The binder covered a stretch of a nitroreductase from an uncultured Pseudoteredinibacter species where several helices lie beside a short strand and its neighbouring loops. The helices offered nonpolar side chains bordered by charged ones, and the strand offered backbone hydrogen-bonding groups.

Target sequence: MDTIDAIKTRISTRAFLDTPISQAEVEEILDIARFSPSSSNLQPWGTVVLAGDSRKAATDLALNTLMKNPAGEADEFPVYPDNLPQKYQDRRAGVGKAMYELMGIERQDEAARQAWAVDNFNFYGAPVAIFFTIDRVHGRNQWASLGMFMQTVCLVAHAKGYGTCMQEIWAMVRNSLHSHLQLDDKDVIYAGLALGHPDKSKAVNSLRTEREAVSGFSQFSGF

Starting binder, 65 residues: METREERLKKAKEELDEIGEKFGYDPAFVKIAFGLAVARSENGEDIDPETILEELIEKWALMTWD

Structure prediction before any mutation:
Amino acid sequence: MDTIDAIKTRISTRAFLDTPISQAEVEEILDIARFSPSSSNLQPWGTVVLAGDSRKAATDLALNTLMKNPAGEADEFPVYPDNLPQKYQDRRAGVGKAMYELMGIERQDEAARQAWAVDNFNFYGAPVAIFFTIDRVHGRNQWASLGMFMQTVCLVAHAKGYGTCMQEIWAMVRNSLHSHLQLDDKDVIYAGLALGHPDKSKAVNSLRTEREAVSGFSQFSGF
Amino acid sequence: METREERLKKAKEELDEIGEKFGYDPAFVKIAFGLAVARSENGEDIDPETILEELIEKWALMTWD
């Protein structure tokens, strides 16, 4: 797959086939993705890769944690700042509206709506889960490098015909998940990733989010 | 005037009925009821349909795109 095509056609896949992916296939994706750039080549990223019963245990852990603490755990690294400016609130609302319009075609099916929301913790049925970690000593340049690595994993997977979905929802259970995975105190779990074969028959995989035009985020000088 | 316990009992019954009607995951229904309990302790509204809609929307949006 051409690089430009991979970038333009990669989506967040929210329904997967149950067809398994081997450890060797995941290792190949990560072996390619490790060529992601990082500030001063520090390569600050870590991964925890789960499949089978280990992946299912992460789902069960999350649901059990939330049954005891329904609002979610207190979070050292919140998903949003307290005072998100209106521009970004509007963009978030726009994604929600697009999801509702897509789900609105299926809205009379309340079971499907609830199952889709709960499936976030179930990795949307994906056979493989990846958690991305970073040593907490690192600052903003290394966190930016982690973000580049996460996207590189998604692009490599997409080029090989897999689907992915990066997930923020694990922030709700970050402490319990950290303990469950027996991670060192220095390691911070940043985000999850569902990895599998996309179920292209599912309408939820037709969601395409808007992108701001270049003029909206760029200033040009010297041309 | 309903007590907090009476309001929670009604909320639990309604959440269980909605969950059975639509085939909701039992864990999700329990989480929704737990949120009703936490909100009632703060004097907040515990309408089951509102709580379920908020949870469904929140969890659906907690991904990257």

All structures and outcomes here were computed, and none was measured. Each variant was built on the best design so far, called the baseline, and compared with it.

## Variant 1: F22K and Y24R

With F22K and Y24R, predicted binding was judged far worse than the baseline's. Binder F22, in helix 1, had rested on target E110, while Y24, in the following loop, had hydrogen-bonded to E110 and lain against target Q114. Positive charges might seem suited to a glutamate, but the variant could not be placed reliably on the target. Flexible chains may have been poor replacements for the flat rings, and the starting design was kept.

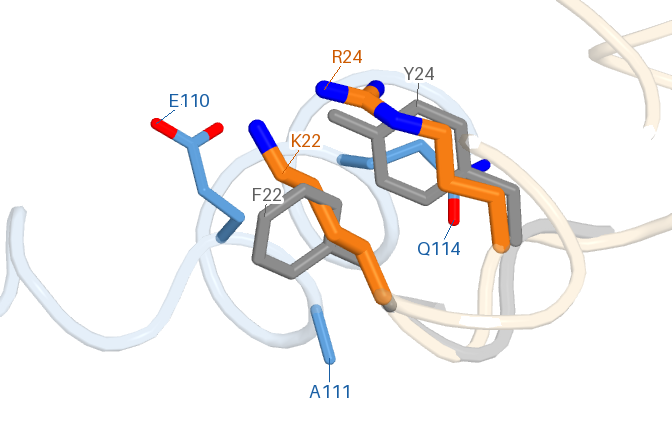
Y24R and F22K, laid onto the earlier design's pose near target E110, A111 and Q114, with old side chains gray, new ones orange and target residues blue. Each close-up shows one of several predicted models, with close polar atoms joined by dashes; the text follows the consensus of the predictions, so the two can differ.

## Variant 2: L61F

Set against the baseline, L61F came out worse in the prediction. The leucine, in binder helix 3, had only grazed target G96, M99 and E168, whereas the ring settled against G96, M99 and Y100. However, binder A60 lost contact with target W116, and binder M62 lost its backbone hydrogen bond to target N120. Fitting the ring may have disturbed its neighbours, and the leucine stayed.

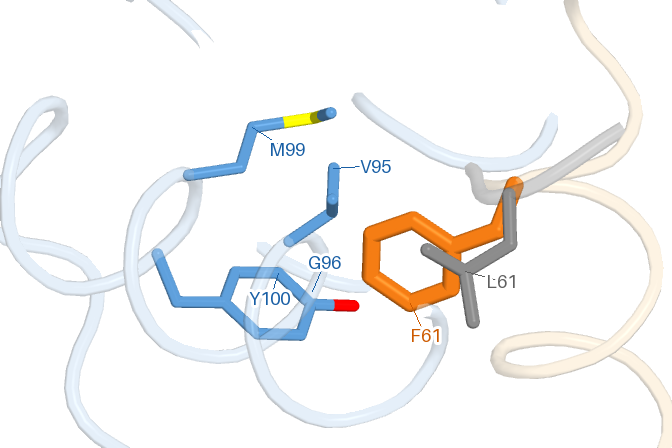
L61F beside target V95, G96, M99 and Y100.

## Variant 3: W64F

In a word, the prediction for W64F was better. In the binder's tail, phenylalanine retained the tryptophan's contacts with target M150, M166, Q167, E168 and Y190, along with backbone hydrogen bonds to S12 and M166. The unchanged contacts did not explain the gain, though a smaller ring may have fitted more comfortably. This variant became the baseline.

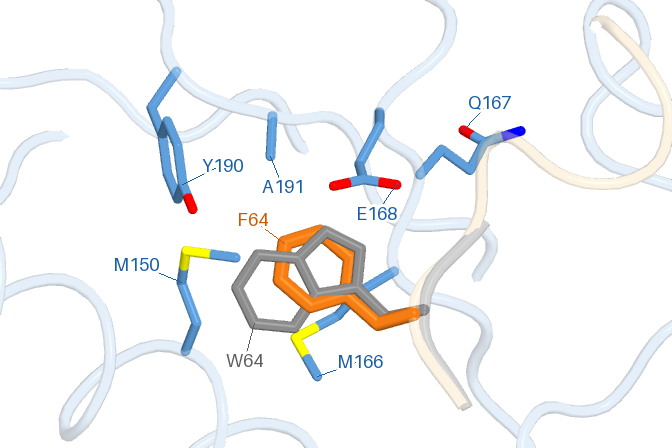
W64F among target M150, M166, Q167, E168, Y190 and A191.

## Variant 4: Y24F, D25N and E53D

For Y24F, D25N and E53D together, binding was expected to be stronger than the baseline's. Binder F24 gave up the tyrosine's hydrogen bonds to target E110 but still lay against E110 and Q114. Binder N25 kept the backbone hydrogen bond to Q114 while shedding a charge.

In helix 3, binder E53 had made only marginal contact with target R113 in this baseline. The shorter D53 formed salt bridges with R107 and R113, although it also approached the like-charged E110. That pairing plausibly helped, but no substitution was tested alone. All three were carried forward.

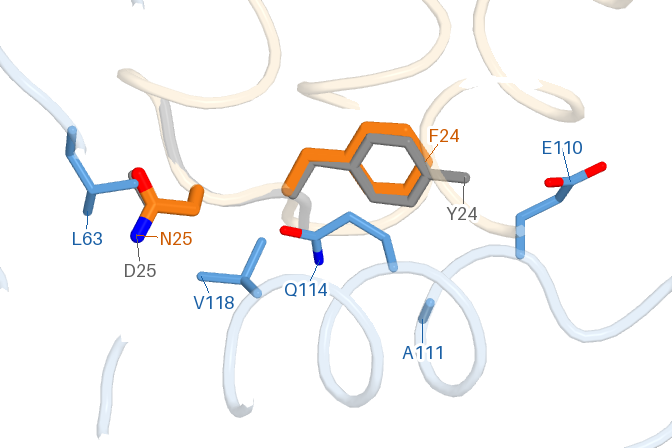
Y24F and D25N near target L63, E110, A111, Q114 and V118.

## Variant 5: L61F

Introducing L61F into this baseline left the binder an essentially unchanged partner in the prediction. Binder residue 61 exchanged target R92 for G96, M99 and Y100. Elsewhere, binder N25 and M62 gained contacts and F64 gained a backbone hydrogen bond to target R14, while the M62 bond to target N120 and the F64 contact with target Q167 disappeared. These changes may have cancelled, and the substitution was not kept.

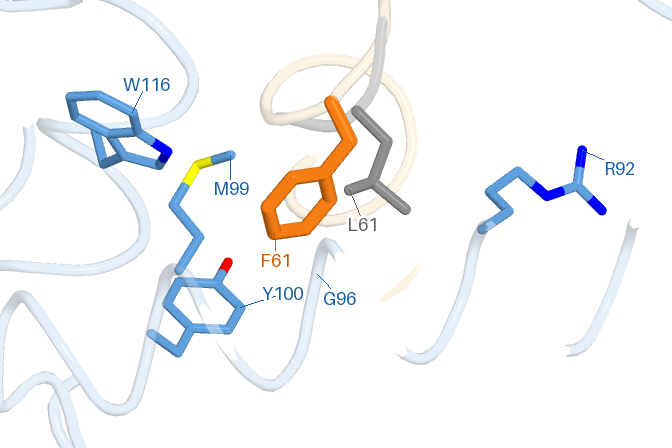
L61F near target R92, G96, M99, Y100 and W116.

## Variant 6: L35M, A38L and E57R

The variant carrying L35M, A38L and E57R was judged a better predicted binder than the baseline. In helix 2, M35 covered target P70 and A71 as the leucine had, and L38 just reached A71, where alanine had made no lasting contact. In helix 3, R57 came near target R107 and R113, a normally unfavorable meeting of like charges.

Binder D53 was no longer close to target E110, binder F64 gained a backbone hydrogen bond to target R14, and the bond to target N120 passed from binder M62 to L61. Broader coverage of the target's proline loop may have helped, but the contacts singled out no cause. All three substitutions entered the baseline.

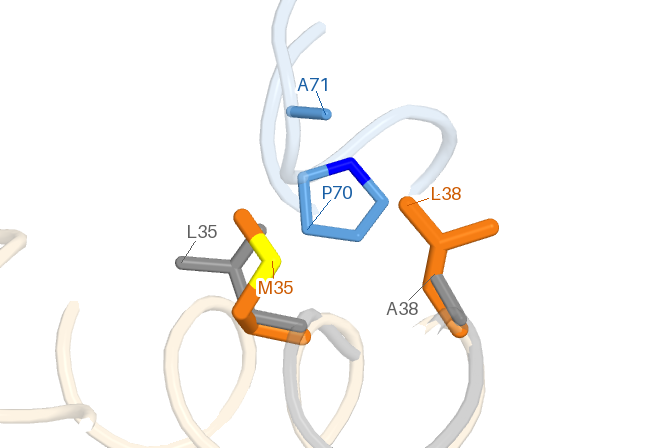
L35M and A38L beside target P70 and A71.

## Variant 7: F24L and D53Q

Compared with the baseline, F24L with D53Q gave weaker predicted binding. Binder L24 touched target A111 and Q114 but no longer covered E110. Neutral Q53 hydrogen-bonded to target R113, replacing the aspartate's salt bridges to R107 and R113. Backbone bonds from binder L61 to target N120 and from binder F64 to target R14 also vanished. Losing either the ring or the charge could have been responsible, and both were retained in the baseline.

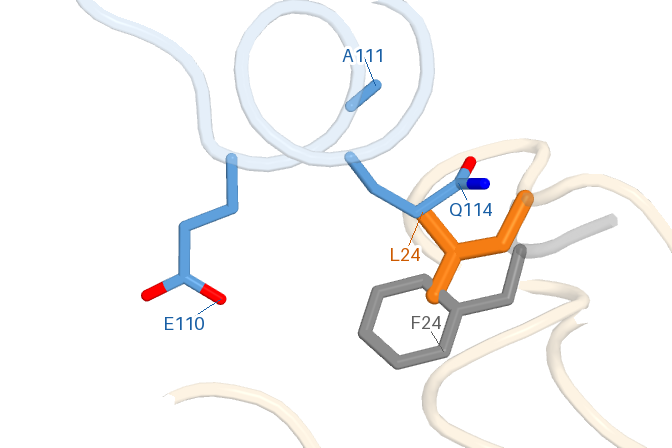
F24L near target E110, A111 and Q114.

## Variant 8: A27G, W59V and T63Q

The short verdict on A27G, W59V and T63Q was far worse predicted binding, with no dependable bound structure. Binder W59, in helix 3, had filled a hydrophobic site lined by target L63, L66, A117, V118, F121, I169 and M172. Valine could cover little of that, making it the likeliest cause. However, glycine could also have loosened helix 2, where A27 had met target L63 and M67, and binder T63 had hydrogen-bonded to target R14. The baseline stood.

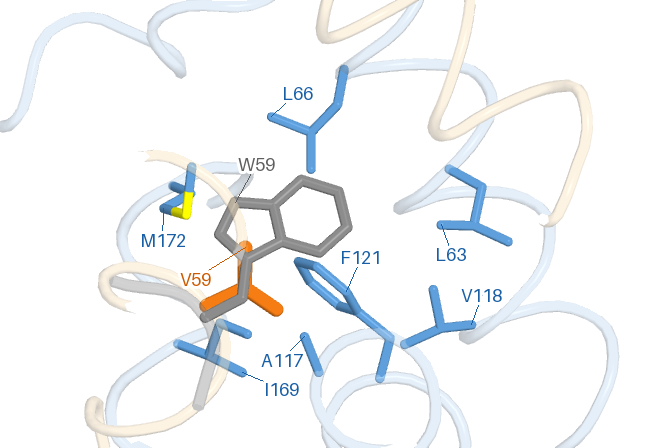
W59V among target L63, L66, A117, V118, F121, I169 and M172.

## Variant 9: F24L, I31M and M62F

For F24L, I31M and M62F, the expected binding was far weaker than the baseline's, and no credible complex emerged. Besides removing the ring over target E110, this variant altered binder I31, which had nestled against target L66, M67 and P70. It also replaced binder M62, which had touched target V79 and M172 while pairing its backbone with E168 and I169. All the replacements were hydrophobic, suggesting that shape mattered, perhaps because a rigid ring could not follow methionine's path. None was adopted.

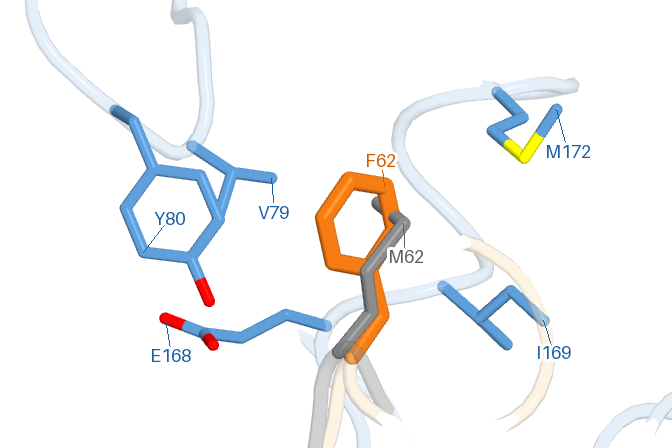
M62F near target V79, Y80, E168, I169 and M172.

## Variant 10: L61F

Built into the current baseline, L61F made a partner predicted to be about as tight as before. The ring left target R92 for G96 and M99 and preserved the backbone hydrogen bond to N120, while binder N25 picked up target V118. Phenylalanine had now shown no benefit in three backgrounds, suggesting that its new contacts were worth no more than what they displaced. Leucine remained.

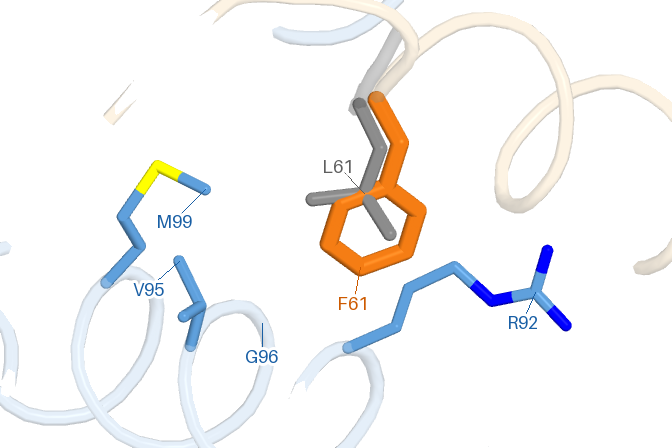
L61F near target R92, V95, G96 and M99.

## Variant 11: G34A and D65F

G34A with D65F was assessed against the baseline, and its predicted binding was better. Binder A34 rested on target P70, which glycine had only brushed, and alanine generally steadies a helix. At the binder's C-terminus, D65 had formed a salt bridge with target R14 and a backbone hydrogen bond to R211. F65 surrendered both but lay against R14, V95, M99, L207 and T209.

Binder L38 also reached target P70, and binder T63 bonded to the backbone of target M166. Burying the largely nonpolar patch at the tail may have outweighed the lost charge pair, although the two substitutions were not separated. Both were carried forward.

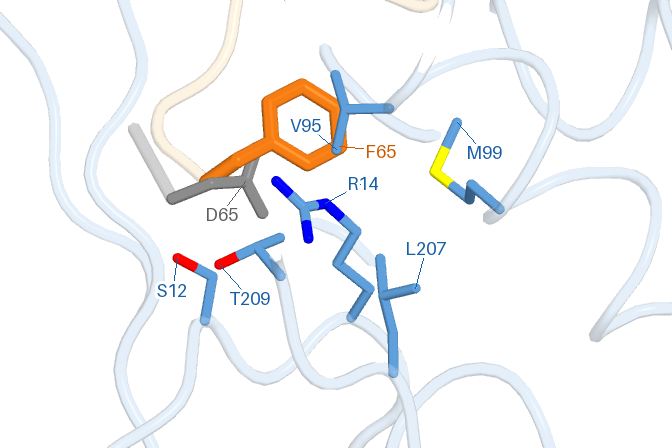
D65F among target S12, R14, V95, M99, L207 and T209.

## Variant 12: L61E and F64N

Relative to the baseline, L61E with F64N was computed to bind worse. Binder E61 left target R92 and made a backbone hydrogen bond to Y80. Binder N64 hydrogen-bonded to target R14 but lost the phenylalanine's packing on M166, Q167 and E168 and its backbone pairing with M166. Binder M62 also came away from target E168. New polar contacts apparently could not compensate for the tail loosening from the strand, so the baseline was unchanged.

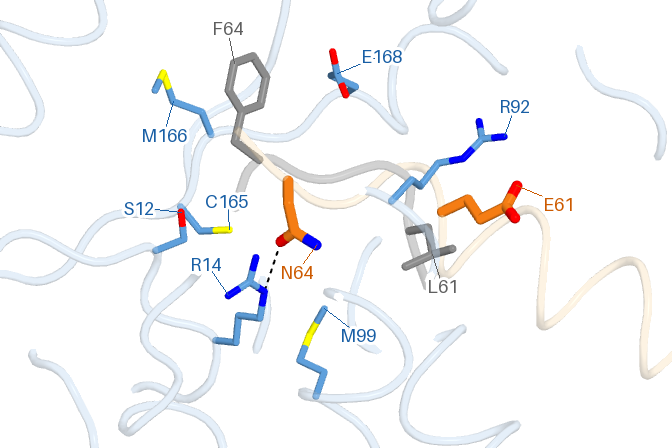
F64N and L61E near target S12, R14, R92, M99, C165, M166 and E168.

## Variant 13: M35P, W59A and F65L

Summed up briefly, M35P, W59A and F65L were predicted to be far worse, leaving no trustworthy binding mode. Proline could have distorted binder helix 2 beside target P70 and A71. Alanine would have left the tryptophan's site nearly empty, and leucine offered less surface to target V95, M99 and L207. The result echoed the variant containing W59V, though neither isolated position 59. This variant was set aside.

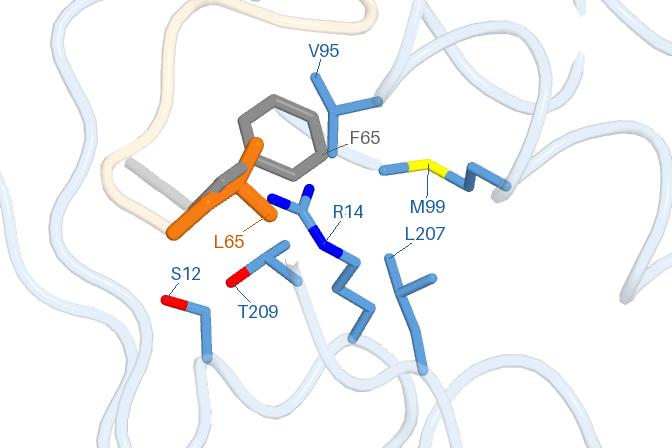
F65L near target S12, R14, V95, M99, L207 and T209.

## Variant 14: F22I and L38V

With F22I and L38V, binding was expected to be weaker than the baseline's. Binder I22 still touched target E110 and A111, V38 still touched target P70, and binder F24 gained A111, so the contacts did not account for the decline. The smaller, beta-branched side chains may have buried less surface or suited their helices less well. Neither was kept.

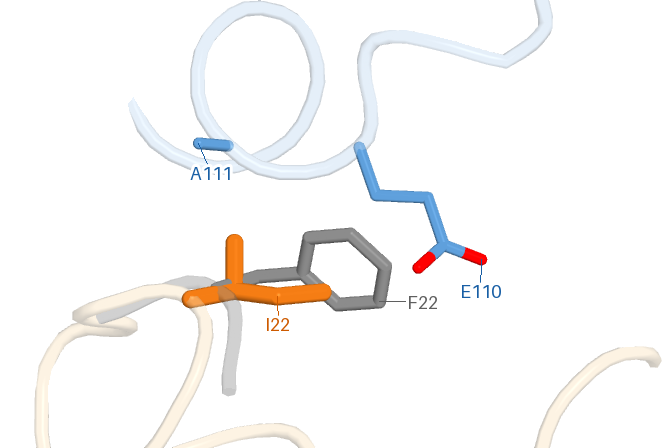
F22I beside target E110 and A111.

## Variant 15: I31R, L61Q and F64P

Introducing I31R, L61Q and F64P made the binder a far looser predicted partner, with no reliable placement. Arginine brought charge to where binder I31 had met target L63, L66, M67 and P70. Glutamine replaced the leucine against target R92. Proline removed both the ring at binder position 64 and the backbone NH available for pairing with target M166. Any of these could have contributed, and the baseline stayed.

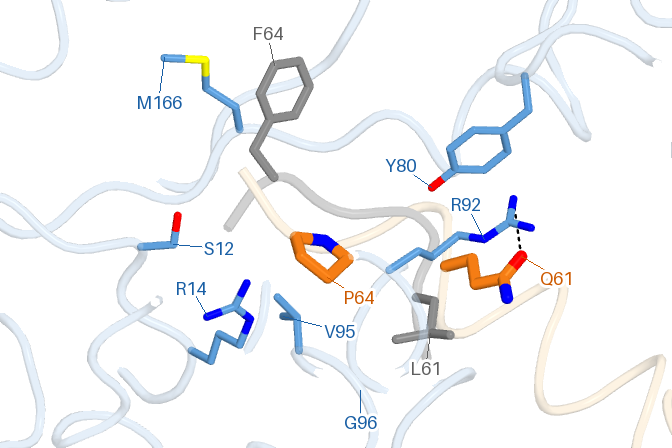
F64P and L61Q near target S12, R14, Y80, R92, V95, G96 and M166.

## What the target wants

The best design was variant 11, which carried Y24F, D25N, G34A, L35M, A38L, E53D, E57R, W64F and D65F. Its modelled interface was confident, and it was predicted to bind far better than the starting design.

Final binder: METREERLKKAKEELDEIGEKFGFNPAFVKIAFAMAVLRSENGEDIDPETILDELIRKWALMTFF

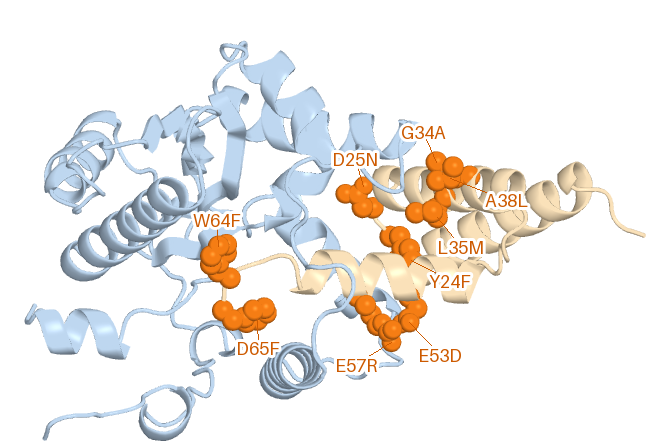
The final complex, with the target pale blue, the binder pale orange and side chains that differ from the start shown as orange spheres.

The predictions favored a large aromatic at binder position 59, where tryptophan filled the site around target L66, F121 and I169. They also favored a tail running from M62 to F64 that paired its backbone with the target's M166 to I169 strand. Phenylalanine in place of tryptophan at 64 was the only improvement shown in isolation, and the preferred design added another phenylalanine at 65, against target V95, M99 and L207.

Further along the interface, the predictions favored rings at binder 22 and 24 over target E110, and aspartate at 53 facing target R107 and R113. Nonpolar side chains at binder 31, 34, 35 and 38 suited the surface around target P70. Leucine was sufficient at binder 61.

On evidence mostly from combined substitutions, the predictions argued against shrinking binder W59, placing positive charges at 22, 24 or 31, putting a ring at 62, or using asparagine at 64. Proline was likewise disfavored in helix 2 and in the strand-pairing tail.